User: The target is a PDZ domain-containing protein from Actinomadura: MIAMSTMKAPTTHGRIAAKYHNDWGKGPRVMSVEQGSKTAKSGLMVDDIIMKIDGKPCKTKAEMDAALADKRAGNPVSVVVDRDGRNTAFNVTLDPA

The starting antibody Fv, numbered sequentially along each chain, is: VH: QVQLVQSGGGVVQPGRSLKLSCLASGYSITDYNSNWVKQRPGRGLEWIGRIFHDGSYTHYNQDFKDRFTISRDKSKNTLYLQMNSLRPEDTAVYYCARSEDGAFSDWGQGTLVTVSS VL: DIQMTQSPSTLSASVGDRVTITCKASENIVIYLSWYQQKPGKAPKLLIYGASKLQTGVPSRFSGSGSGTDFTLTISSLQPDDFATYYCGQTFSHPRTFGQGTKVEVK

Predicted complex (target, then binder):
Amino acid sequence: MIAMSTMKAPTTHGRIAAKYHNDWGKGPRVMSVEQGSKTAKSGLMVDDIIMKIDGKPCKTKAEMDAALADKRAGNPVSVVVDRDGRNTAFNVTLDPA
Amino acid sequence: QVQLVQSGGGVVQPGRSLKLSCLASGYSITDYNSNWVKQRPGRGLEWIGRIFHDGSYTHYNQDFKDRFTISRDKSKNTLYLQMNSLRPEDTAVYYCARSEDGAFSDWGQGTLVTVSS
Amino acid sequence: DIQMTQSPSTLSASVGDRVTITCKASENIVIYLSWYQQKPGKAPKLLIYGASKLQTGVPSRFSGSGSGTDFTLTISSLQPDDFATYYCGQTFSHPRTFGQGTKVEVK
Repeated sequence: MIAMSTMKAPTTHGRIAAKYHNDWGKGPRVMSVEQGSKTAKSGLMVDDIIMKIDGKPCKTKAEMDAALADKRAGNPVSVVVDRDGRNTAFNVTLDPA
Repeated sequence: QVQLVQSGGGVVQPGRSLKLSCLASGYSITDYNSNWVKQRPGRGLEWIGRIFHDGSYTHYNQDFKDRFTISRDKSKNTLYLQMNSLRPEDTAVYYCARSEDGAFSDWGQGTLVTVSS
Repeated sequence: DIQMTQSPSTLSASVGDRVTITCKASENIVIYLSWYQQKPGKAPKLLIYGASKLQTGVPSRFSGSGSGTDFTLTISSLQPDDFATYYCGQTFSHPRTFGQGTKVEVK
């Protein structure tokens, strides 16, 4: 009887809590960041263009999704953005999907 | 030394058009996002919009989107604000501004536009 | 749109006074707030960005604090050069919006 089974809900898939517009050949441009999210607290700003996640180039929303595929809520990821014409690197703590 | 020098203002009649210029020096406008800001006399600041450093996208405050167009000429290192169908409430000082870290780090001296009959 | 409300609208002060200006956002903007100084006939000048980071070349008597919806600009000891109008502006979302301004004038 004592399987010390810890019946925890599966860790939720992680996401960067923002809305995007994806220009041709550019990375996803942040159009808004969710109010109160870990994404917002991590420093993502409107108009940032996502360039890399954990060193993986991201030219599309699909490539961003692929870079996050194995990540869970609460996991950190390293993000490089184009911010006002400068590459800026920081960590984002992922929100629940 | 970063400098933004503005020109192109003046007195115009309602319904006319005007194009403002903002000449940047000390940096390339292809390296920073650029903005236009309106300030009516004795009033606060109102953001008009921004053009991205690569020129691929311009984001407008919806209050201005129908009549105002932001553009640039990379070869002249110059930003423009095209203002159409001008109204008396467009009477204001207009500033261009460079962005850094989301904030407006450097501003032009401002250009007065007066719309009256 | 995020409304930014400054208090007070006008403040009378003497050289040497500690001056405090507040800015309230209608929505949580985390720390994405800037402060600007403007003198008559001049363009605004950036003082503070990211709620508390001092722009290069700005005297250390200026400081900013706050997060979420409530933010404060403080001038620790007012100087003659500091009589001006001050604006807060949010950089969290579009459209970018500014407070209505606080005029700091000679008592």

Model: All structures and binding outcomes here are computed predictions, not laboratory measurements.

User: The first step is light-chain His94Lys. The histidine rests against target Val46 and Asp47 and hydrogen-bonds to the latter. What happens?

Model: It ranks far lower than the start, which remains the reference, the best design so far. Lysine cannot be placed reliably, so contacts offer no explanation.

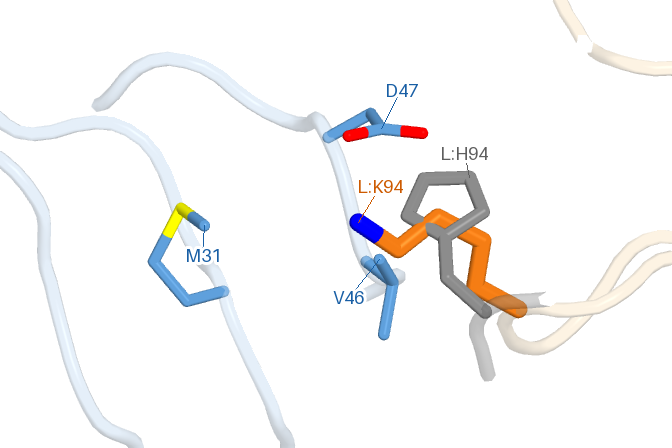
Light-chain His94Lys near target Val46 and Asp47, with the old side chain gray, the new one orange and target residues blue. Only one of the repeated predictions is pictured each time, with dashes for its possible hydrogen bonds; the discussion ignores those that don't recur across predictions.

User: What about heavy-chain Tyr57Gly + Ser99Ala? The tyrosine touches target Arg29, and the serine target Asp84.

Model: The pair ranks higher and becomes the reference. Ala99 keeps the Asp84 contact, and Gly57 has no stable partner. Heavy-chain Ser56 gains a hydrogen bond to Arg29, though heavy-chain Asp54 nears the like-charged target Asp82. Removing the ring may let the loop resettle, but neither edit is tested alone.

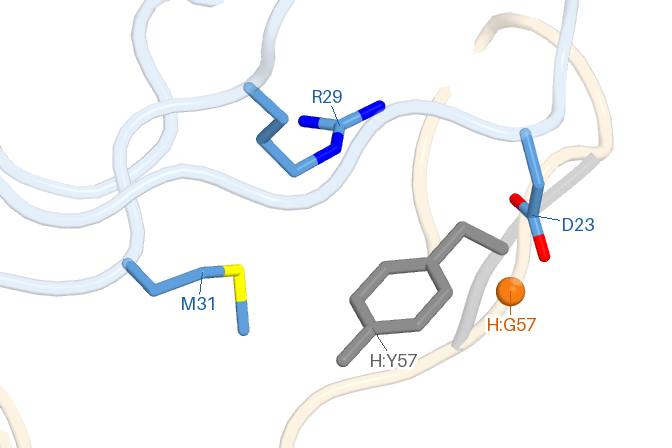
Heavy-chain Tyr57Gly near target Arg29 and Met31.

User: And heavy-chain Asp101Ser + light-chain Arg96Ile? The aspartate grazes target Met45, Arg83 and Asp84; the arginine grazes target Val46 and Asp47.

Model: This ranks lower. Ser101 stays marginal, Ile96 has no lasting contact, and light-chain His94 stops packing against Asp47. Heavy-chain Asp54 and His59 gain contacts, but losing a positive charge near Asp47 may outweigh them.

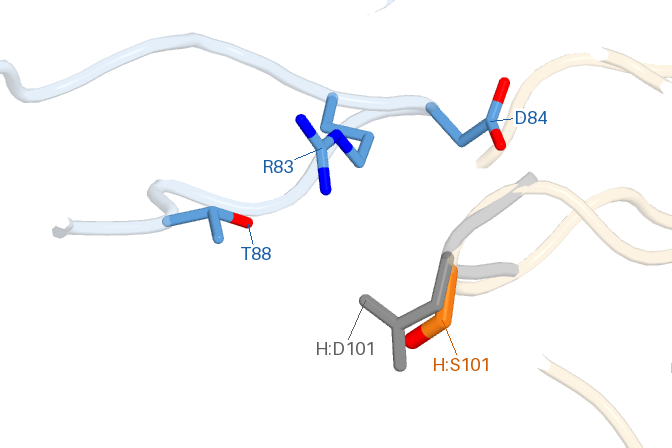
Heavy-chain Asp101Ser near target Arg83 and Asp84.

User: Next is heavy-chain Asn33Ser + Phe52Trp. Asn33 packs against target Asp84, with backbone and side-chain hydrogen bonds; Phe52 lies against target Arg29 and Asp47.

Model: Together they rank far lower. Ser33 only brushes Asp84, while Trp52 adds target Trp24, Ile49 and a hydrogen bond to the Asp47 backbone. The lost hold on Asp84 may be the cost, though this step cannot separate the edits.

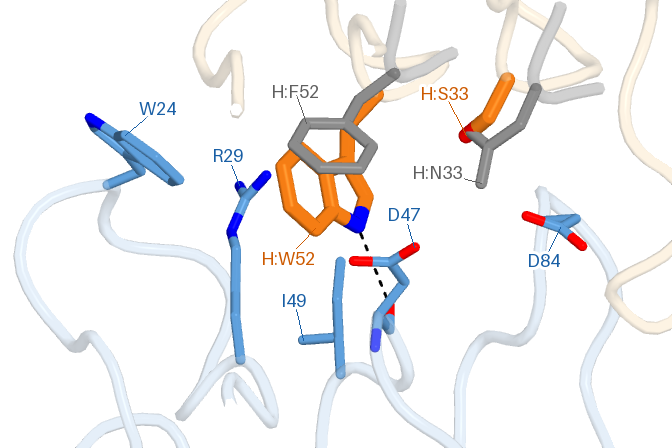
Heavy-chain Asn33Ser + Phe52Trp with target Trp24, Arg29, Asp47, Ile49 and Asp84.

User: How does light-chain His94Leu fare, replacing the histidine at target Val46 and Asp47?

Model: It ranks lower. Leucine keeps Val46 but loses Asp47, which now hydrogen-bonds to heavy-chain His59. Given the lysine result, histidine's combination of ring shape and hydrogen bonding probably matters.

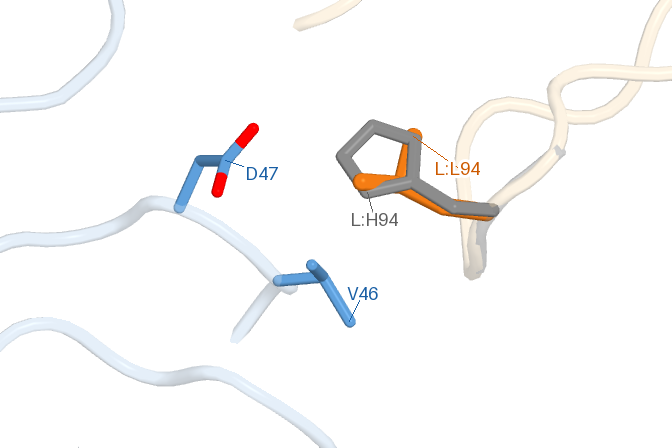
Light-chain His94Leu beside target Val46 and Asp47.

User: What about heavy-chain Phe52Trp alone, where phenylalanine meets target Arg29 and Asp47?

Model: That ranks higher and is carried forward. The larger ring again reaches target Trp24 and Ile49 and hydrogen-bonds to the Asp47 backbone, probably filling this surface better. Heavy-chain Arg50 also settles against Asp47, and heavy-chain His59 against target Met31. This pins the earlier drop on heavy-chain Asn33Ser, at least alongside tryptophan.

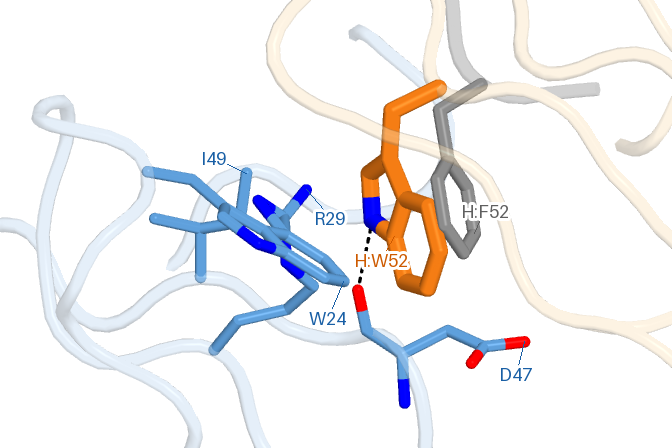
Heavy-chain Phe52Trp among target Trp24, Arg29, Asp47 and Ile49.

User: Light-chain Phe92 sits against target Val33, Gln35 and Ala40. What does Phe92Arg do?

Model: The design ranks far lower. Arginine retains Val33 and Ala40 but loses Gln35, and its charge probably suits this largely nonpolar patch poorly.

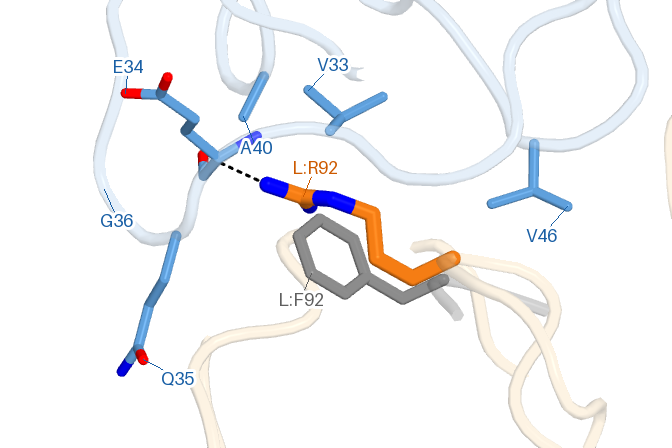
Light-chain Phe92Arg near target Val33, Gln35 and Ala40.

User: And heavy-chain Asp31Ser + light-chain Phe92Val? Asp31 has a backbone hydrogen bond with target Arg86, and Phe92 covers that same patch.

Model: These also rank far lower. Ser31 merely skims target Asp84, Gly85 and Arg86, and Val92 hardly reaches target Val33 and Val46. Valine may be too short, although either edit could contribute.

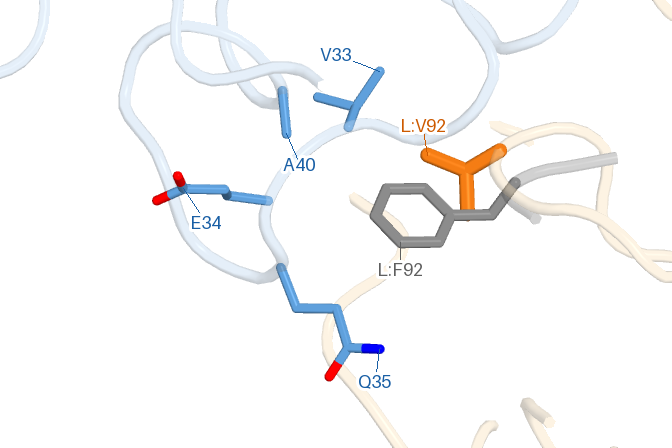
Light-chain Phe92Val near target Val33, Gln35 and Ala40.

User: Heavy-chain His53 touches target Asp82 and Gly85, hydrogen-bonding to Asp82. What follows from His53Gly?

Model: A far lower rank. Glycine loses those contacts, heavy-chain Tyr32 leaves target Arg86, and heavy-chain Asn33 stops packing against target Asp84. New salt bridges from heavy-chain Glu100 and Asp101 to Arg86 do not compensate. The histidine may help position the neighboring loop.

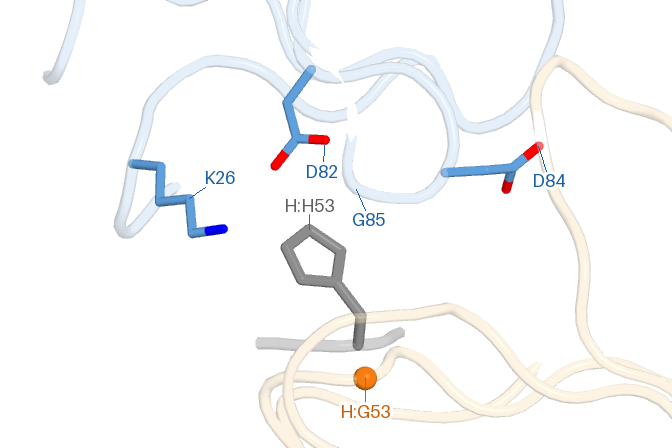
Heavy-chain His53Gly near target Asp82 and Gly85.

User: Next is heavy-chain Tyr32Lys + light-chain Phe92Gln. The tyrosine packs and hydrogen-bonds with target Arg86; the phenylalanine covers target Val33, Gln35 and Ala40.

Model: This pair ranks far lower. Lys32 brings like charge near Arg86, which pairs with heavy-chain Glu100 and Asp101. Gln92 hydrogen-bonds to the backbone of target Ala40 and Leu44, while light-chain Val30 loses Ala40. Repulsion and lost aromatic packing are both plausible causes.

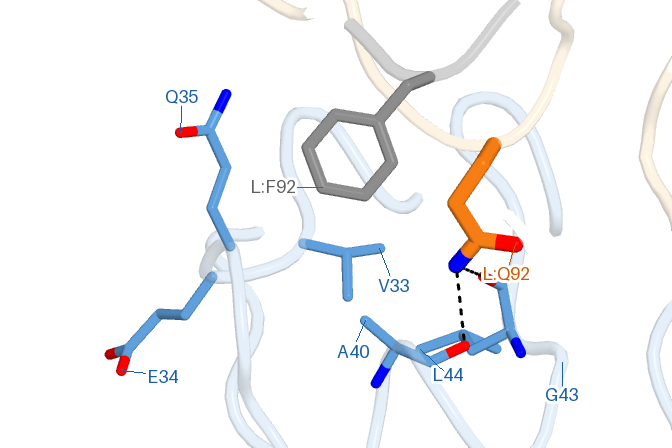
Light-chain Phe92Gln near target Val33, Ala40 and Leu44.

User: What about heavy-chain Gly55Asn + light-chain Tyr32Arg? The glycine has no stable partner. The tyrosine touches target Gly43 and Met45 and hydrogen-bonds to the backbone of target Ala40 and Leu44.

Model: Ranking higher, this becomes the reference. Asn55 reaches target Trp24, Arg32 keeps Met45 and hydrogen-bonds to the Gly43 backbone, and light-chain Asn28 gains a backbone hydrogen bond with target Gln35. A wider footprint may explain the gain, which cannot be assigned to one edit.

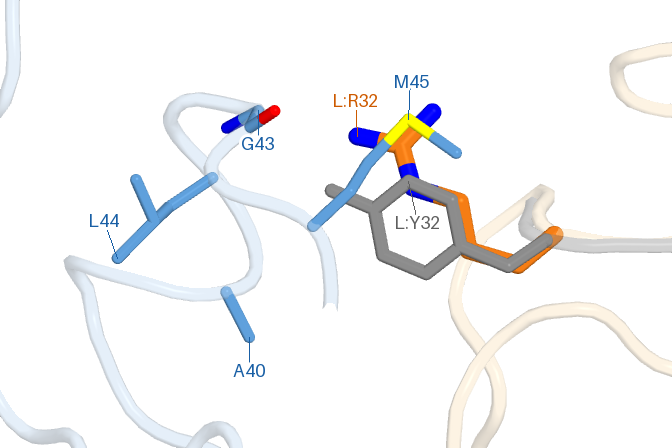
Light-chain Tyr32Arg with target Ala40, Gly43, Leu44 and Met45.

User: And heavy-chain Trp52Phe + light-chain Phe92Met? The tryptophan now contacts target Arg29, Met31 and Ile49; the phenylalanine, target Gln35 and Ala40.

Model: They rank far lower. Phe52 trades Met31 for target Asp47, Met92 packs only against target Val33, and heavy-chain Asn55 loses target Trp24. Despite some new light-chain contacts, both replacements probably fit less well.

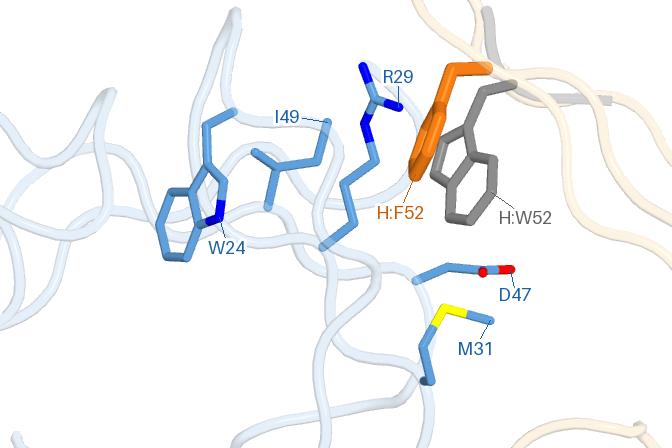
Heavy-chain Trp52Phe among target Arg29, Met31, Asp47 and Ile49.

User: Consider heavy-chain Arg50Tyr + light-chain Arg32Gln. Arg50 forms a salt bridge with target Asp47; Arg32 holds target Gly43 and Met45.

Model: The result ranks far lower. Tyr50 hydrogen-bonds to target Arg29 and Asp47, while Gln32 keeps Met45 and bonds to the target Leu44 backbone. Among other shifts, heavy-chain Asn33 loses its hydrogen bond to target Asp84. Neutral bonds may not replace the salt bridge, though either edit could be responsible.

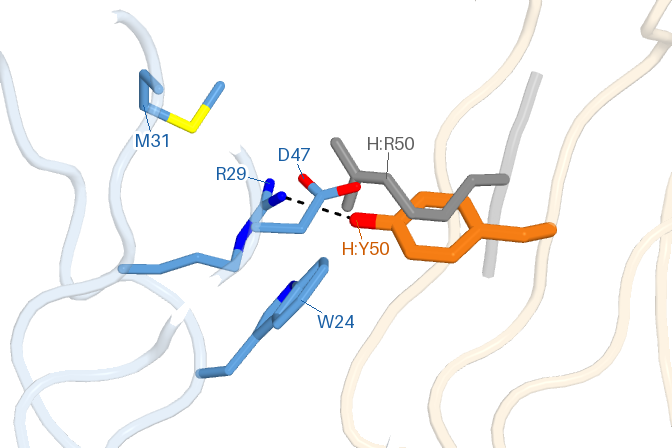
Heavy-chain Arg50Tyr near target Arg29 and Asp47.

User: What of heavy-chain Asp31Ser + His59Ile? Asp31 now only brushes target Asp84 and Gly85; His59 touches target Met31.

Model: The rank is about unchanged, so the reference stays. Ser31 makes a backbone hydrogen bond with target Arg86, Ile59 keeps Met31, and heavy-chain Asn55 loses target Trp24. Both positions seem tolerant, unless their effects cancel.

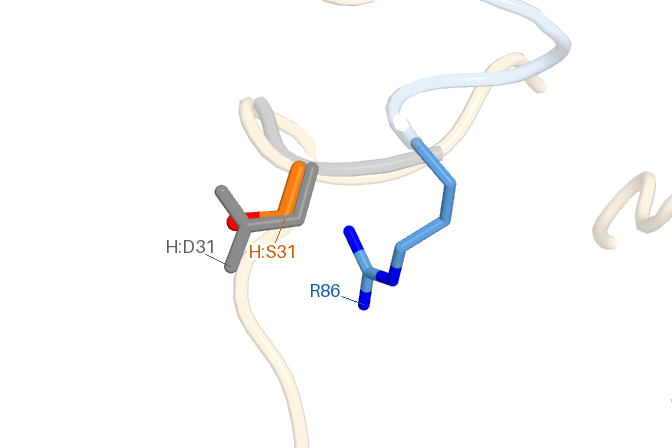
Heavy-chain Asp31Ser beside target Arg86.

User: Heavy-chain Glu100 has a salt bridge with target Arg86. How does Glu100Gln compare?

Model: It ranks roughly level and is not kept. Glutamine loses the bridge and just grazes target Asp84, suggesting this charge pair contributes little.

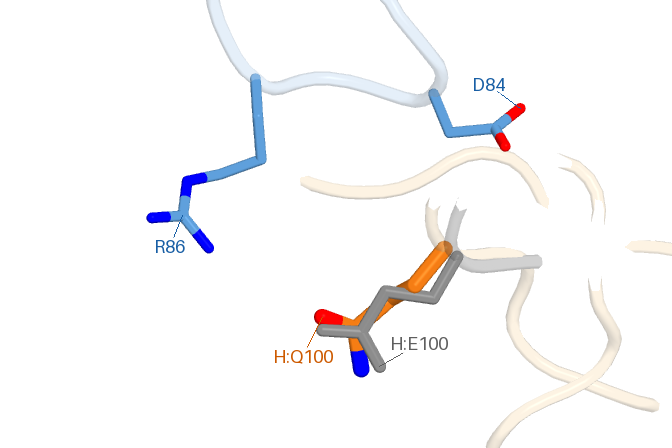
Heavy-chain Glu100Gln near target Asp84 and Arg86.

User: Which design is best overall?

Model: The one carrying heavy-chain Phe52Trp + Gly55Asn + Tyr57Gly + Ser99Ala and light-chain Tyr32Arg. It ranks far higher than the start, with a confidently predicted interface: VH: QVQLVQSGGGVVQPGRSLKLSCLASGYSITDYNSNWVKQRPGRGLEWIGRIWHDNSGTHYNQDFKDRFTISRDKSKNTLYLQMNSLRPEDTAVYYCARAEDGAFSDWGQGTLVTVSS VL: DIQMTQSPSTLSASVGDRVTITCKASENIVIRLSWYQQKPGKAPKLLIYGASKLQTGVPSRFSGSGSGTDFTLTISSLQPDDFATYYCGQTFSHPRTFGQGTKVEVK

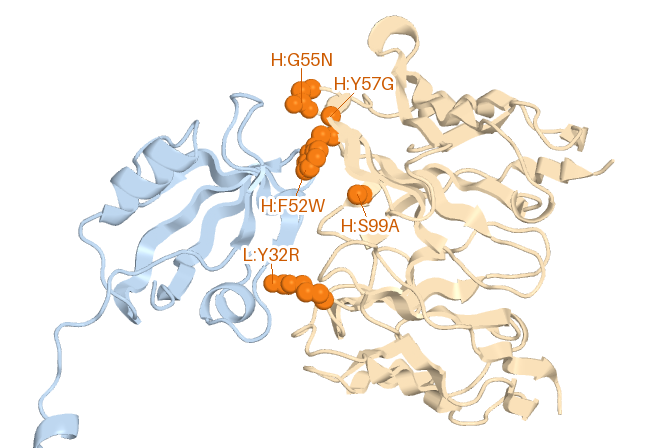
The final complex, with the target pale blue, the binder pale orange and side chains that differ from the start as orange spheres.

User: What does this target want from a binder?

Model: The predictions favor polar partners for its aspartates: heavy-chain Asn33 at target Asp84, heavy-chain His53 at target Asp82, and light-chain His94 at target Asp47. Positive heavy-chain Arg50 and light-chain Arg96 also seem to suit Asp47, though each is changed only in a paired step.

They also favor aromatic packing, with heavy-chain Trp52 over target Arg29, Met31 and Ile49, and light-chain Phe92 against target Gln35 and Ala40. Every design replacing Phe92 ranks far lower, although only arginine is tested alone.

They disfavor shrinking heavy-chain Asn33 or His53, putting lysine or leucine at light-chain 94, and possibly placing positive charge beside target Arg86. Heavy-chain positions 31, 59 and 100 appear to leave the most freedom.